A threonine in an exposed loop, flanked by a leucine and a glycine, sat at the centre of this site, with several arginines around it. The target was a RelE/ParE family toxin from an Agrobacterium type II toxin-antitoxin system, and the binder was a 120-residue nanobody.

Target sequence: MKLRKPFWTTAAREDLFDDHIYIAVENPAAADRFVFDLEAKVRAFAERGLTGVRRDELGRGLRSFTYQKRIVVFQATEEELIVLRILHGHQDLSAIDFKQEEN

Starting nanobody: QVQLVESGGGMVQPGGSLRLSCAASGFTISSYEMSWVRRAPGKGPEWVSDISDDDSLTYYADSVKGRFTISRDNAKNTLYLQMNSLKPEDTALYYCVKIDYRGDTEIESWGQGTQVTVSS

Backbone model:
Amino acid sequence: MKLRKPFWTTAAREDLFDDHIYIAVENPAAADRFVFDLEAKVRAFAERGLTGVRRDELGRGLRSFTYQKRIVVFQATEEELIVLRILHGHQDLSAIDFKQEEN
Amino acid sequence: QVQLVESGGGMVQPGGSLRLSCAASGFTISSYEMSWVRRAPGKGPEWVSDISDDDSLTYYADSVKGRFTISRDNAKNTLYLQMNSLKPEDTALYYCVKIDYRGDTEIESWGQGTQVTVSS
Repeated sequence: MKLRKPFWTTAAREDLFDDHIYIAVENPAAADRFVFDLEAKVRAFAERGLTGVRRDELGRGLRSFTYQKRIVVFQATEEELIVLRILHGHQDLSAIDFKQEEN
Repeated sequence: QVQLVESGGGMVQPGGSLRLSCAASGFTISSYEMSWVRRAPGKGPEWVSDISDDDSLTYYADSVKGRFTISRDNAKNTLYLQMNSLKPEDTALYYCVKIDYRGDTEIESWGQGTQVTVSS
């Protein structure tokens, strides 16, 4: 069975690392589980061909799903599920504005 | 109140074609991600095709790629699976599934299925 492959951008890996540190301050075991479970969910999304929620307001062709108060922003092609960012809840949406300015 | 009713299954010889239909009610099909899933005898579910909530992305399992086509007619609130070059291994109960993203969960609504049997 050929499946979409997960691909994590540098920015997404940095977001994941920052989430791990943030959680680990209070609970290192929960931080490890968060990372493991999120990676497993991304793999399951890719394997089932799921497309998530349309997020054109964040950028053309962007899609997302939520996990533990984060918004996982991704793109999908026929062959890849590309994780672009892992953002905090609703308030992190305003932080995306600096991506638009970097154009 | 969400209802999905599959039809169009039946018996067909290898190499034949069928078009499955899934009539949706209780929601607008064009607003949701939809999947076709099949269950062969004694096997677990296989997600054979998916169409995004805006039709911009489609997915096919390798076992059906090039032979099956997912589409929908929003005016009829109906999802389709065109199945060509059918093989005995395509024999299964085929389900239409609505995908609803709520919080951390993908809520699935399933129809009752339509049987496809491919045999000589």

All structures and binding effects here were computed, and none was measured. Numbering runs sequentially along each chain, without an antibody scheme. Each trial was made on the best design so far, called the reference, and compared with it.

## Trial 1: D54W

D54W, in CDR2, gave a far poorer predicted binder. Asp54 had formed salt bridges with target Arg54 and Arg63, and the variant could not be placed reliably. A bulky, neutral indole was probably no substitute for a carboxylate between two arginines.

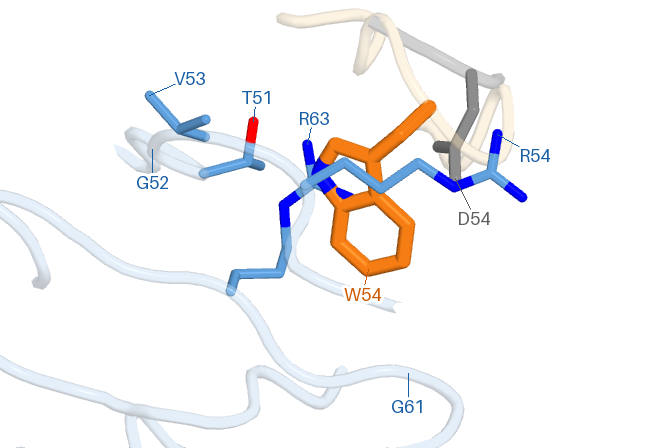
D54W laid onto the reference pose, with the old side chain gray, the new one orange, and target residues including Arg54 and Arg63 blue. The close-ups each come from a single predicted structure, whose polar contacts are dashed; the description keeps to bonds found in a majority of the models.

## Trial 2: E33Y

With E33Y in CDR1, predicted affinity was much lower. Glu33 had lain against target Leu50 and Thr51, hydrogen bonding to the Thr51 side chain and the backbone of Thr51 and Gly52. No dependable pose emerged for tyrosine, which presumably could not reproduce that network.

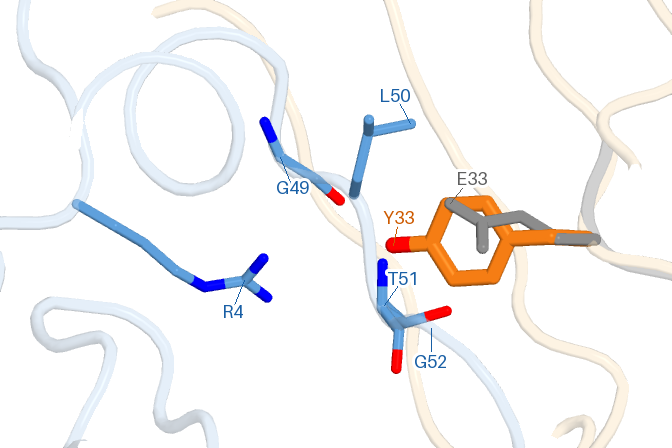
E33Y laid onto the reference pose beside target Leu50, Thr51 and Gly52.

## Trial 3: S52E

The CDR2 change S52E ranked far worse. Ser52 had rested against target Thr51, where a long, charged side chain may not have fitted, although the variant's placement was too uncertain to show this.

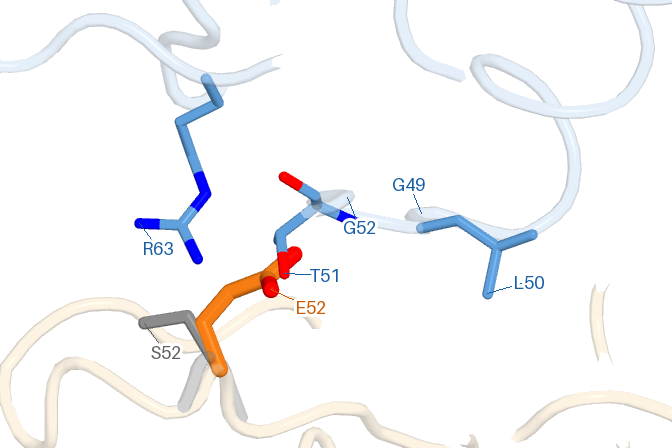
S52E laid onto the reference pose near target Thr51 and Arg63.

## Trial 4: E106D

E106D, in CDR3, was predicted to destabilize the complex. The shorter acid kept the salt bridge to target Lys41 but no longer reached Phe45. Binder Tyr101 and Gly103 also lost hydrogen bonds to the target, and new contacts from binder Trp47 and Asp50 apparently did not compensate.

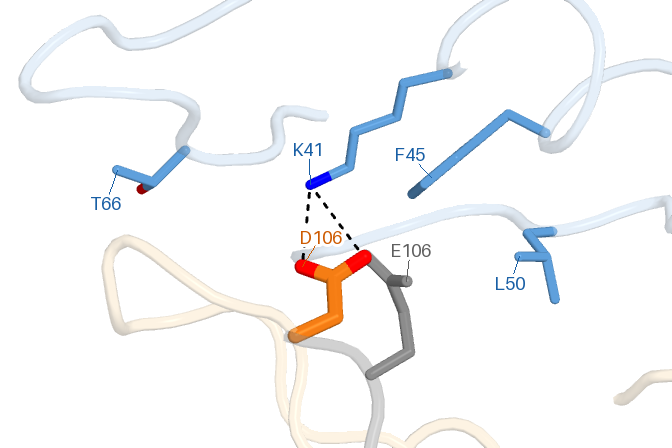
E106D with target Lys41, Phe45, Leu50 and Thr66.

## Trial 5: L57D

Predicted affinity was lower with L57D in CDR2. Leu57 had touched target Thr51 and Ala76; aspartate kept Thr51, lost Ala76 and paired with target Arg4. The new salt bridge seemed worth less than the nonpolar surface it replaced.

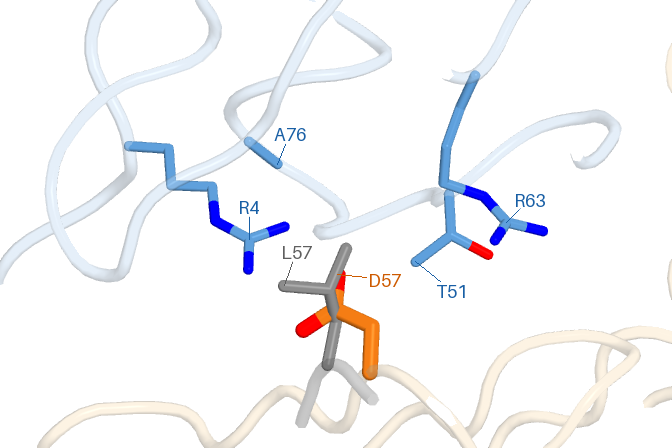
L57D with target Arg4, Thr51 and Ala76.

## Trial 6: E106L

E106L ranked about the same as the reference and was not kept. Leucine gave up the glutamate's salt bridge to target Lys41 and its contact with Phe45, settling against target Leu50 instead. Hydrophobic contact could apparently stand in for charge here.

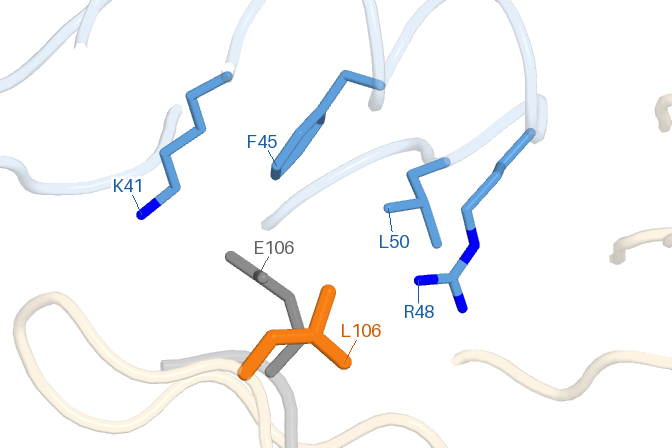
E106L with target Lys41, Phe45 and Leu50.

## Trial 7: Y59N

Y59N, in CDR2, made a better predicted binder and became the reference. Tyr59 had hydrogen bonded to the backbone of target Glu47 and leaned on Arg48 and Gly49. Asparagine instead met target Leu3 and Arg4, while binder Asp62 lost its packing against target Lys2. A smaller residue may have fitted more comfortably beside the target's N-terminal segment.

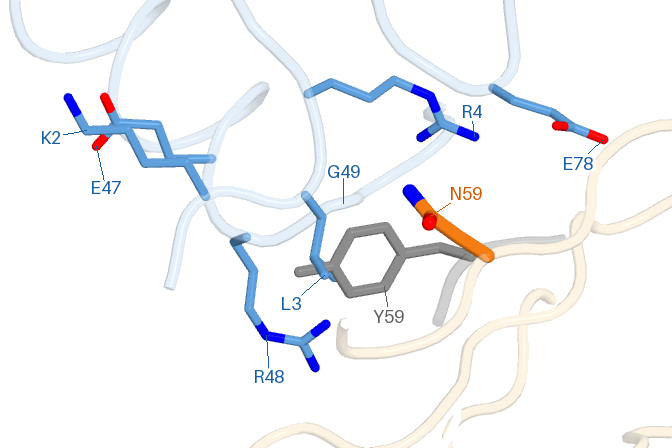
Y59N with target Leu3, Arg4, Glu47, Arg48 and Gly49.

## Trial 8: D54R

D54R was predicted to destabilize the complex greatly. In the reference, Asp54 touched target Arg54 and paired with Arg63, though it also lay near the like-charged target Asp56. The new arginine found no lasting partner and the nanobody shifted, plausibly repelled by the target's arginines.

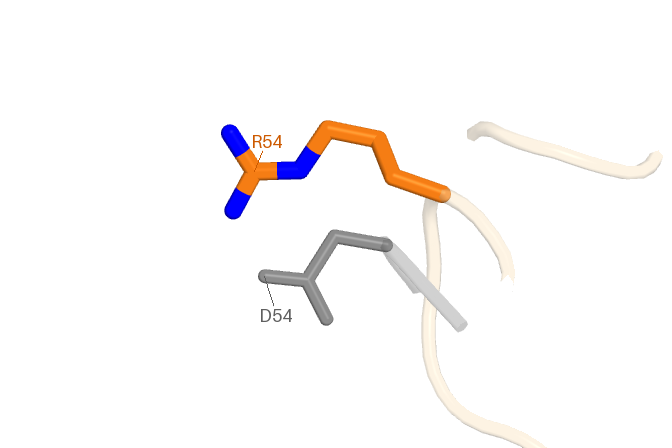
D54R, with the old binder laid onto the new pose.

## Trial 9: E106I

With E106I, predicted affinity was higher, and the change joined Y59N in the reference. Isoleucine kept the contact with target Phe45, losing the Lys41 salt bridge and the Leu50 contact that glutamate made in this background. Binder Tyr101 gained target Phe65, and binder Asp104 traded a hydrogen bond to the target backbone at Tyr67 for one at Lys69. Since both aspartate and leucine had lost Phe45, a nonpolar side chain that still reached this ring may have been the advantage.

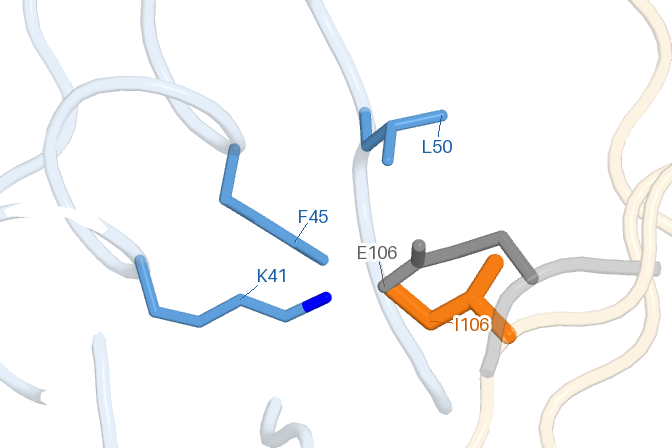
E106I with target Lys41, Phe45 and Leu50.

## Trial 10: D104T

D104T, in CDR3, ranked far worse. Asp104 had lain along target Tyr67 and Gln68, hydrogen bonding to the backbone of Gln68 and Lys69. Threonine touched target Thr66 and Tyr67 but made neither bond, suggesting that the carboxylate had anchored this part of the loop.

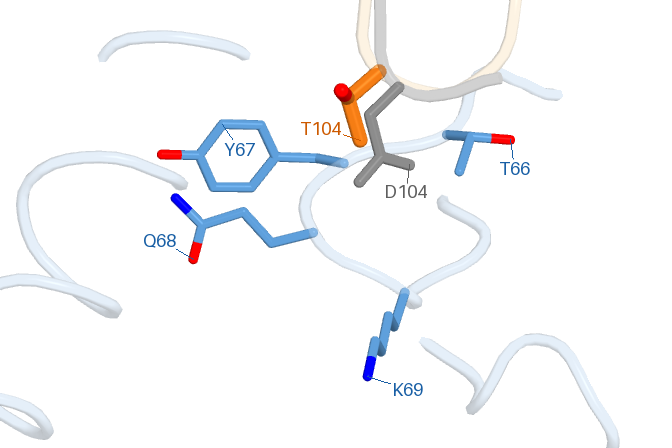
D104T with target Thr66, Tyr67, Gln68 and Lys69.

## Trial 11: V97E

V97E, at the base of CDR3, produced a much poorer predicted binder. Neither side chain engaged the target consistently, but binder Glu33 lost its bond to target Gly52, and binder Trp47 moved from target Arg48 to Met1. The effect looked indirect, perhaps from putting a charge where the nanobody's fold favored a nonpolar residue.

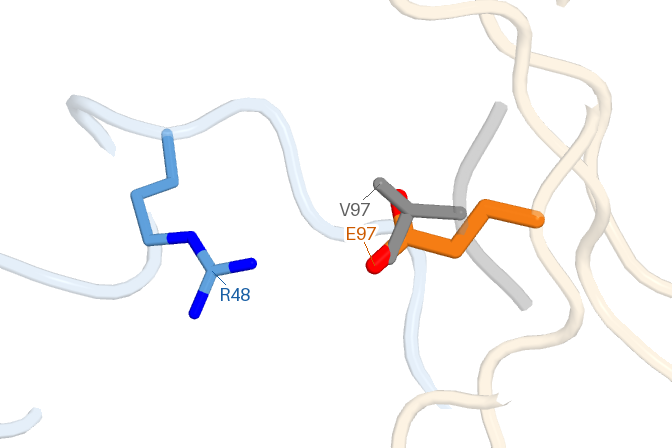
V97E with target Arg48.

## Trial 12: L57E

L57E ranked worse than the reference. Like aspartate, glutamate stayed on target Thr51 and exchanged the Ala76 contact for a salt bridge to Arg4. Some hydrogen bonds appeared elsewhere, but binder Asp53 lost its salt bridge to target Arg63. Both acids thus pointed to a preference for leucine's nonpolar surface.

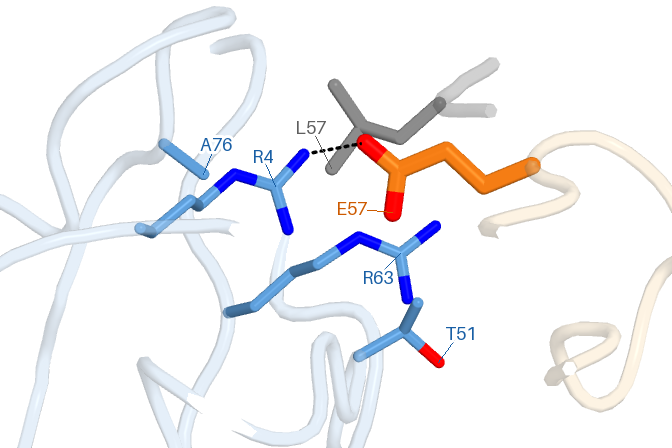
L57E with target Arg4, Thr51, Arg63 and Ala76.

## Trial 13: I107F

The CDR3 change I107F lowered predicted affinity. Neither residue had a persistent target contact. Despite gains elsewhere, binder Glu33, Trp47 and Asp53 lost their links to target Gly52, Arg48 and Arg63, respectively, so the larger ring may have disturbed the interface from a distance.

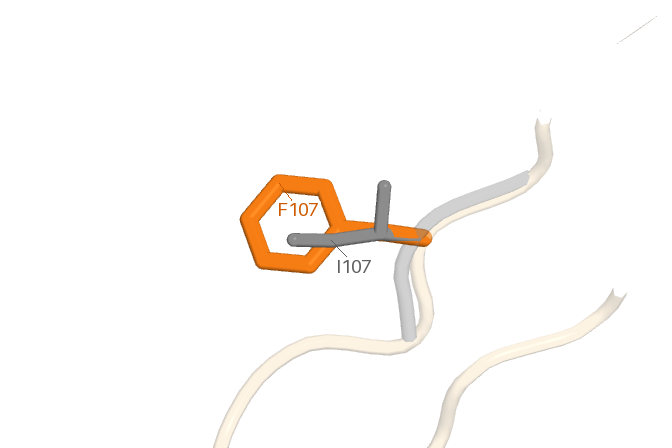
I107F, with the old binder laid onto the new pose.

## Trial 14: D54T/Y101S

The double change D54T/Y101S gave a far poorer predicted binder, with no trustworthy pose. It removed both the CDR2 charge that paired with target Arg54 and Arg63 and the CDR3 ring that lay against target Phe45, Gly52, Val53 and Phe65. Tyr101 had also hydrogen bonded to the Gly52 backbone. Either loss could have been responsible, and the trial did not separate them.

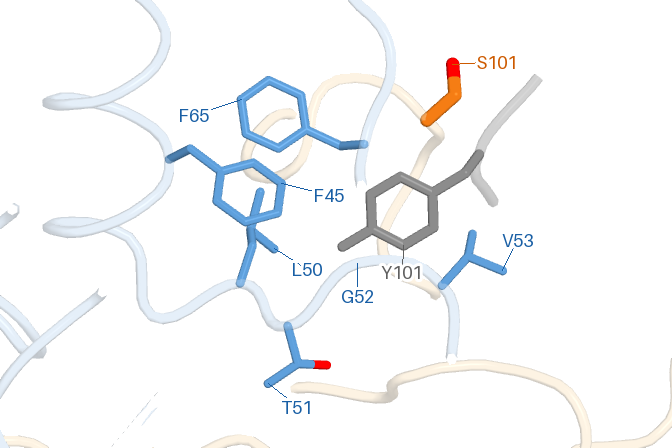
Y101S, with the variant laid onto the reference pose, near target Phe45, Gly52, Val53 and Phe65.

## Trial 15: S52Q

Predicted affinity was far lower with S52Q. Serine had sat against target Thr51, and the glutamine variant could not be positioned with confidence. Because this neutral side chain fared like glutamate, size was a likelier problem than charge.

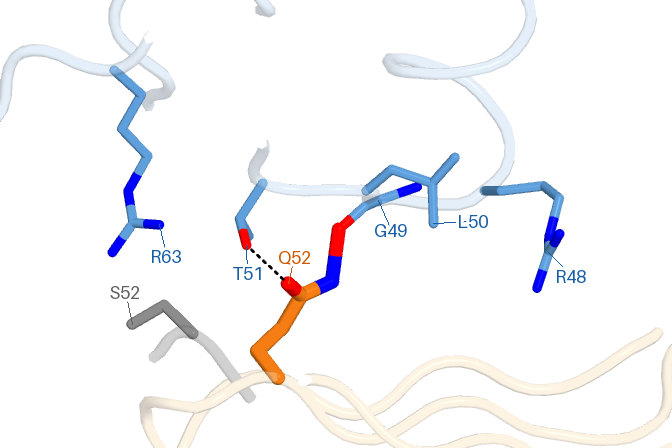
S52Q with target Gly49, Leu50, Thr51 and Arg63.

## Trial 16: D55S/N59I

D55S/N59I, both in CDR2, was predicted to stabilize the complex, and the pair was carried forward. Position 55 had no regular target partner before or after. Ile59 kept the contacts with target Leu3 and Arg4 and rested against Glu78, whose backbone asparagine had hydrogen bonded to. Binder Trp47 gained target Glu47, and binder Ile106 gained target Leu50. Better nonpolar packing was a plausible reason, but neither change was tested alone.

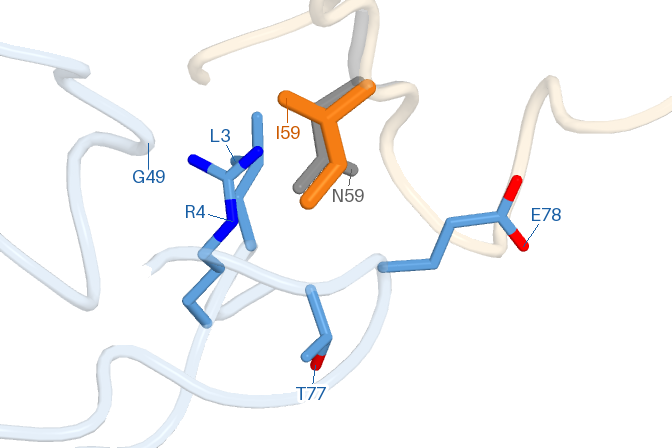
N59I with target Leu3, Arg4 and Glu78.

## Trial 17: R102E

R102E, in CDR3, left predicted affinity essentially unchanged and was not adopted. Neither side chain held on to the target, which may explain why reversing the charge mattered so little. Binder Gly103 and Asp104 gained hydrogen bonds to target Thr66, while other contacts lapsed.

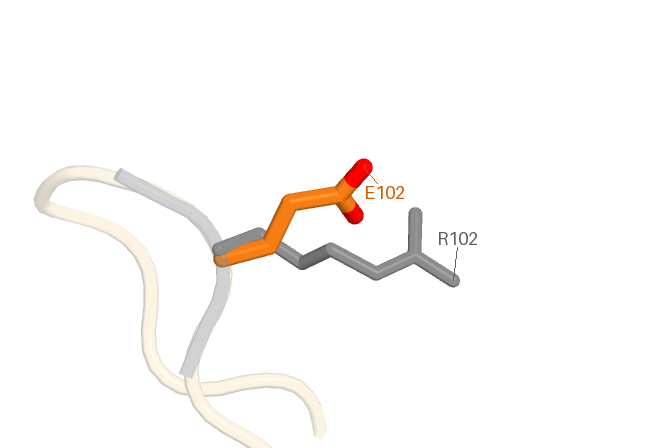
Close-up of R102E in the binder.

## Trial 18: T58I

T58I, in CDR2, ranked about level with the reference, which was retained. Although both its neighbors in the chain touched the target, position 58 did not do so consistently as either threonine or isoleucine.

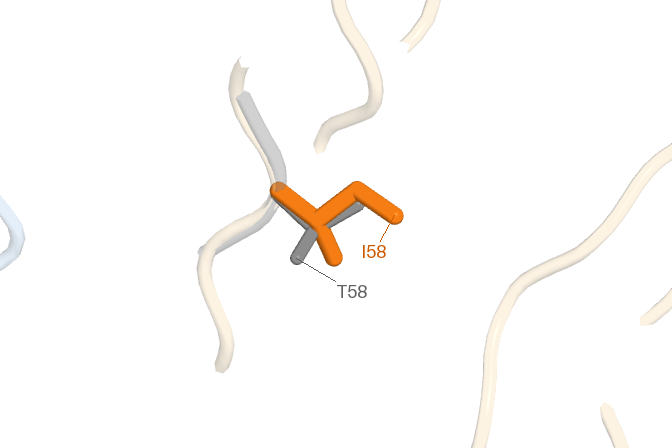
Close-up of T58I in the binder.

## The final design

The best design was that of trial 16, carrying D55S/Y59I/E106I relative to the start. It ranked far better than the starting nanobody, and its interface was predicted with confidence.

Final sequence: QVQLVESGGGMVQPGGSLRLSCAASGFTISSYEMSWVRRAPGKGPEWVSDISDDSSLTIYADSVKGRFTISRDNAKNTLYLQMNSLKPEDTALYYCVKIDYRGDTIIESWGQGTQVTVSS

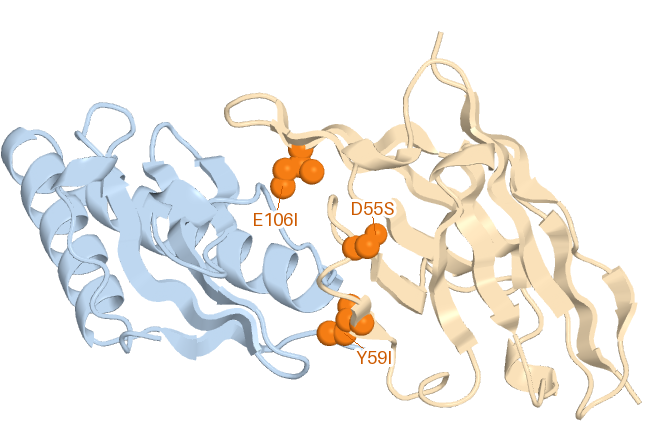
The final complex, with the target pale blue, the binder pale orange and side chains that differ from the start as orange spheres.

## What this target wants

The predictions favored acidic side chains where they met the target's backbone or its paired arginines: Glu33 at the target's Thr51 and Gly52, Asp104 at its Gln68 and Lys69, and Asp54 at its Arg54 and Arg63. Binder Asp53 and Glu108 added salt bridges to target Arg63 and Arg48, but were never varied.

Around these anchors, the models favored a small Ser52 and a nonpolar Leu57 against target Thr51, and Ile106 against target Phe45 and Leu50. Binder position 59 did better with residues smaller than tyrosine beside target Leu3 and Arg4, ending as isoleucine together with Ser55. The aromatic Tyr101 covered target Phe45, Gly52 and Val53, though its contribution was never isolated.

The predictions argued against longer side chains at binder position 52, bulk or positive charge at 54, tyrosine at 33, threonine at 104, and acids at 57, even with a salt bridge on offer. Away from direct contact, the changes at 58 and 102 were tolerated, whereas glutamate at 97 and phenylalanine at 107 were disfavored.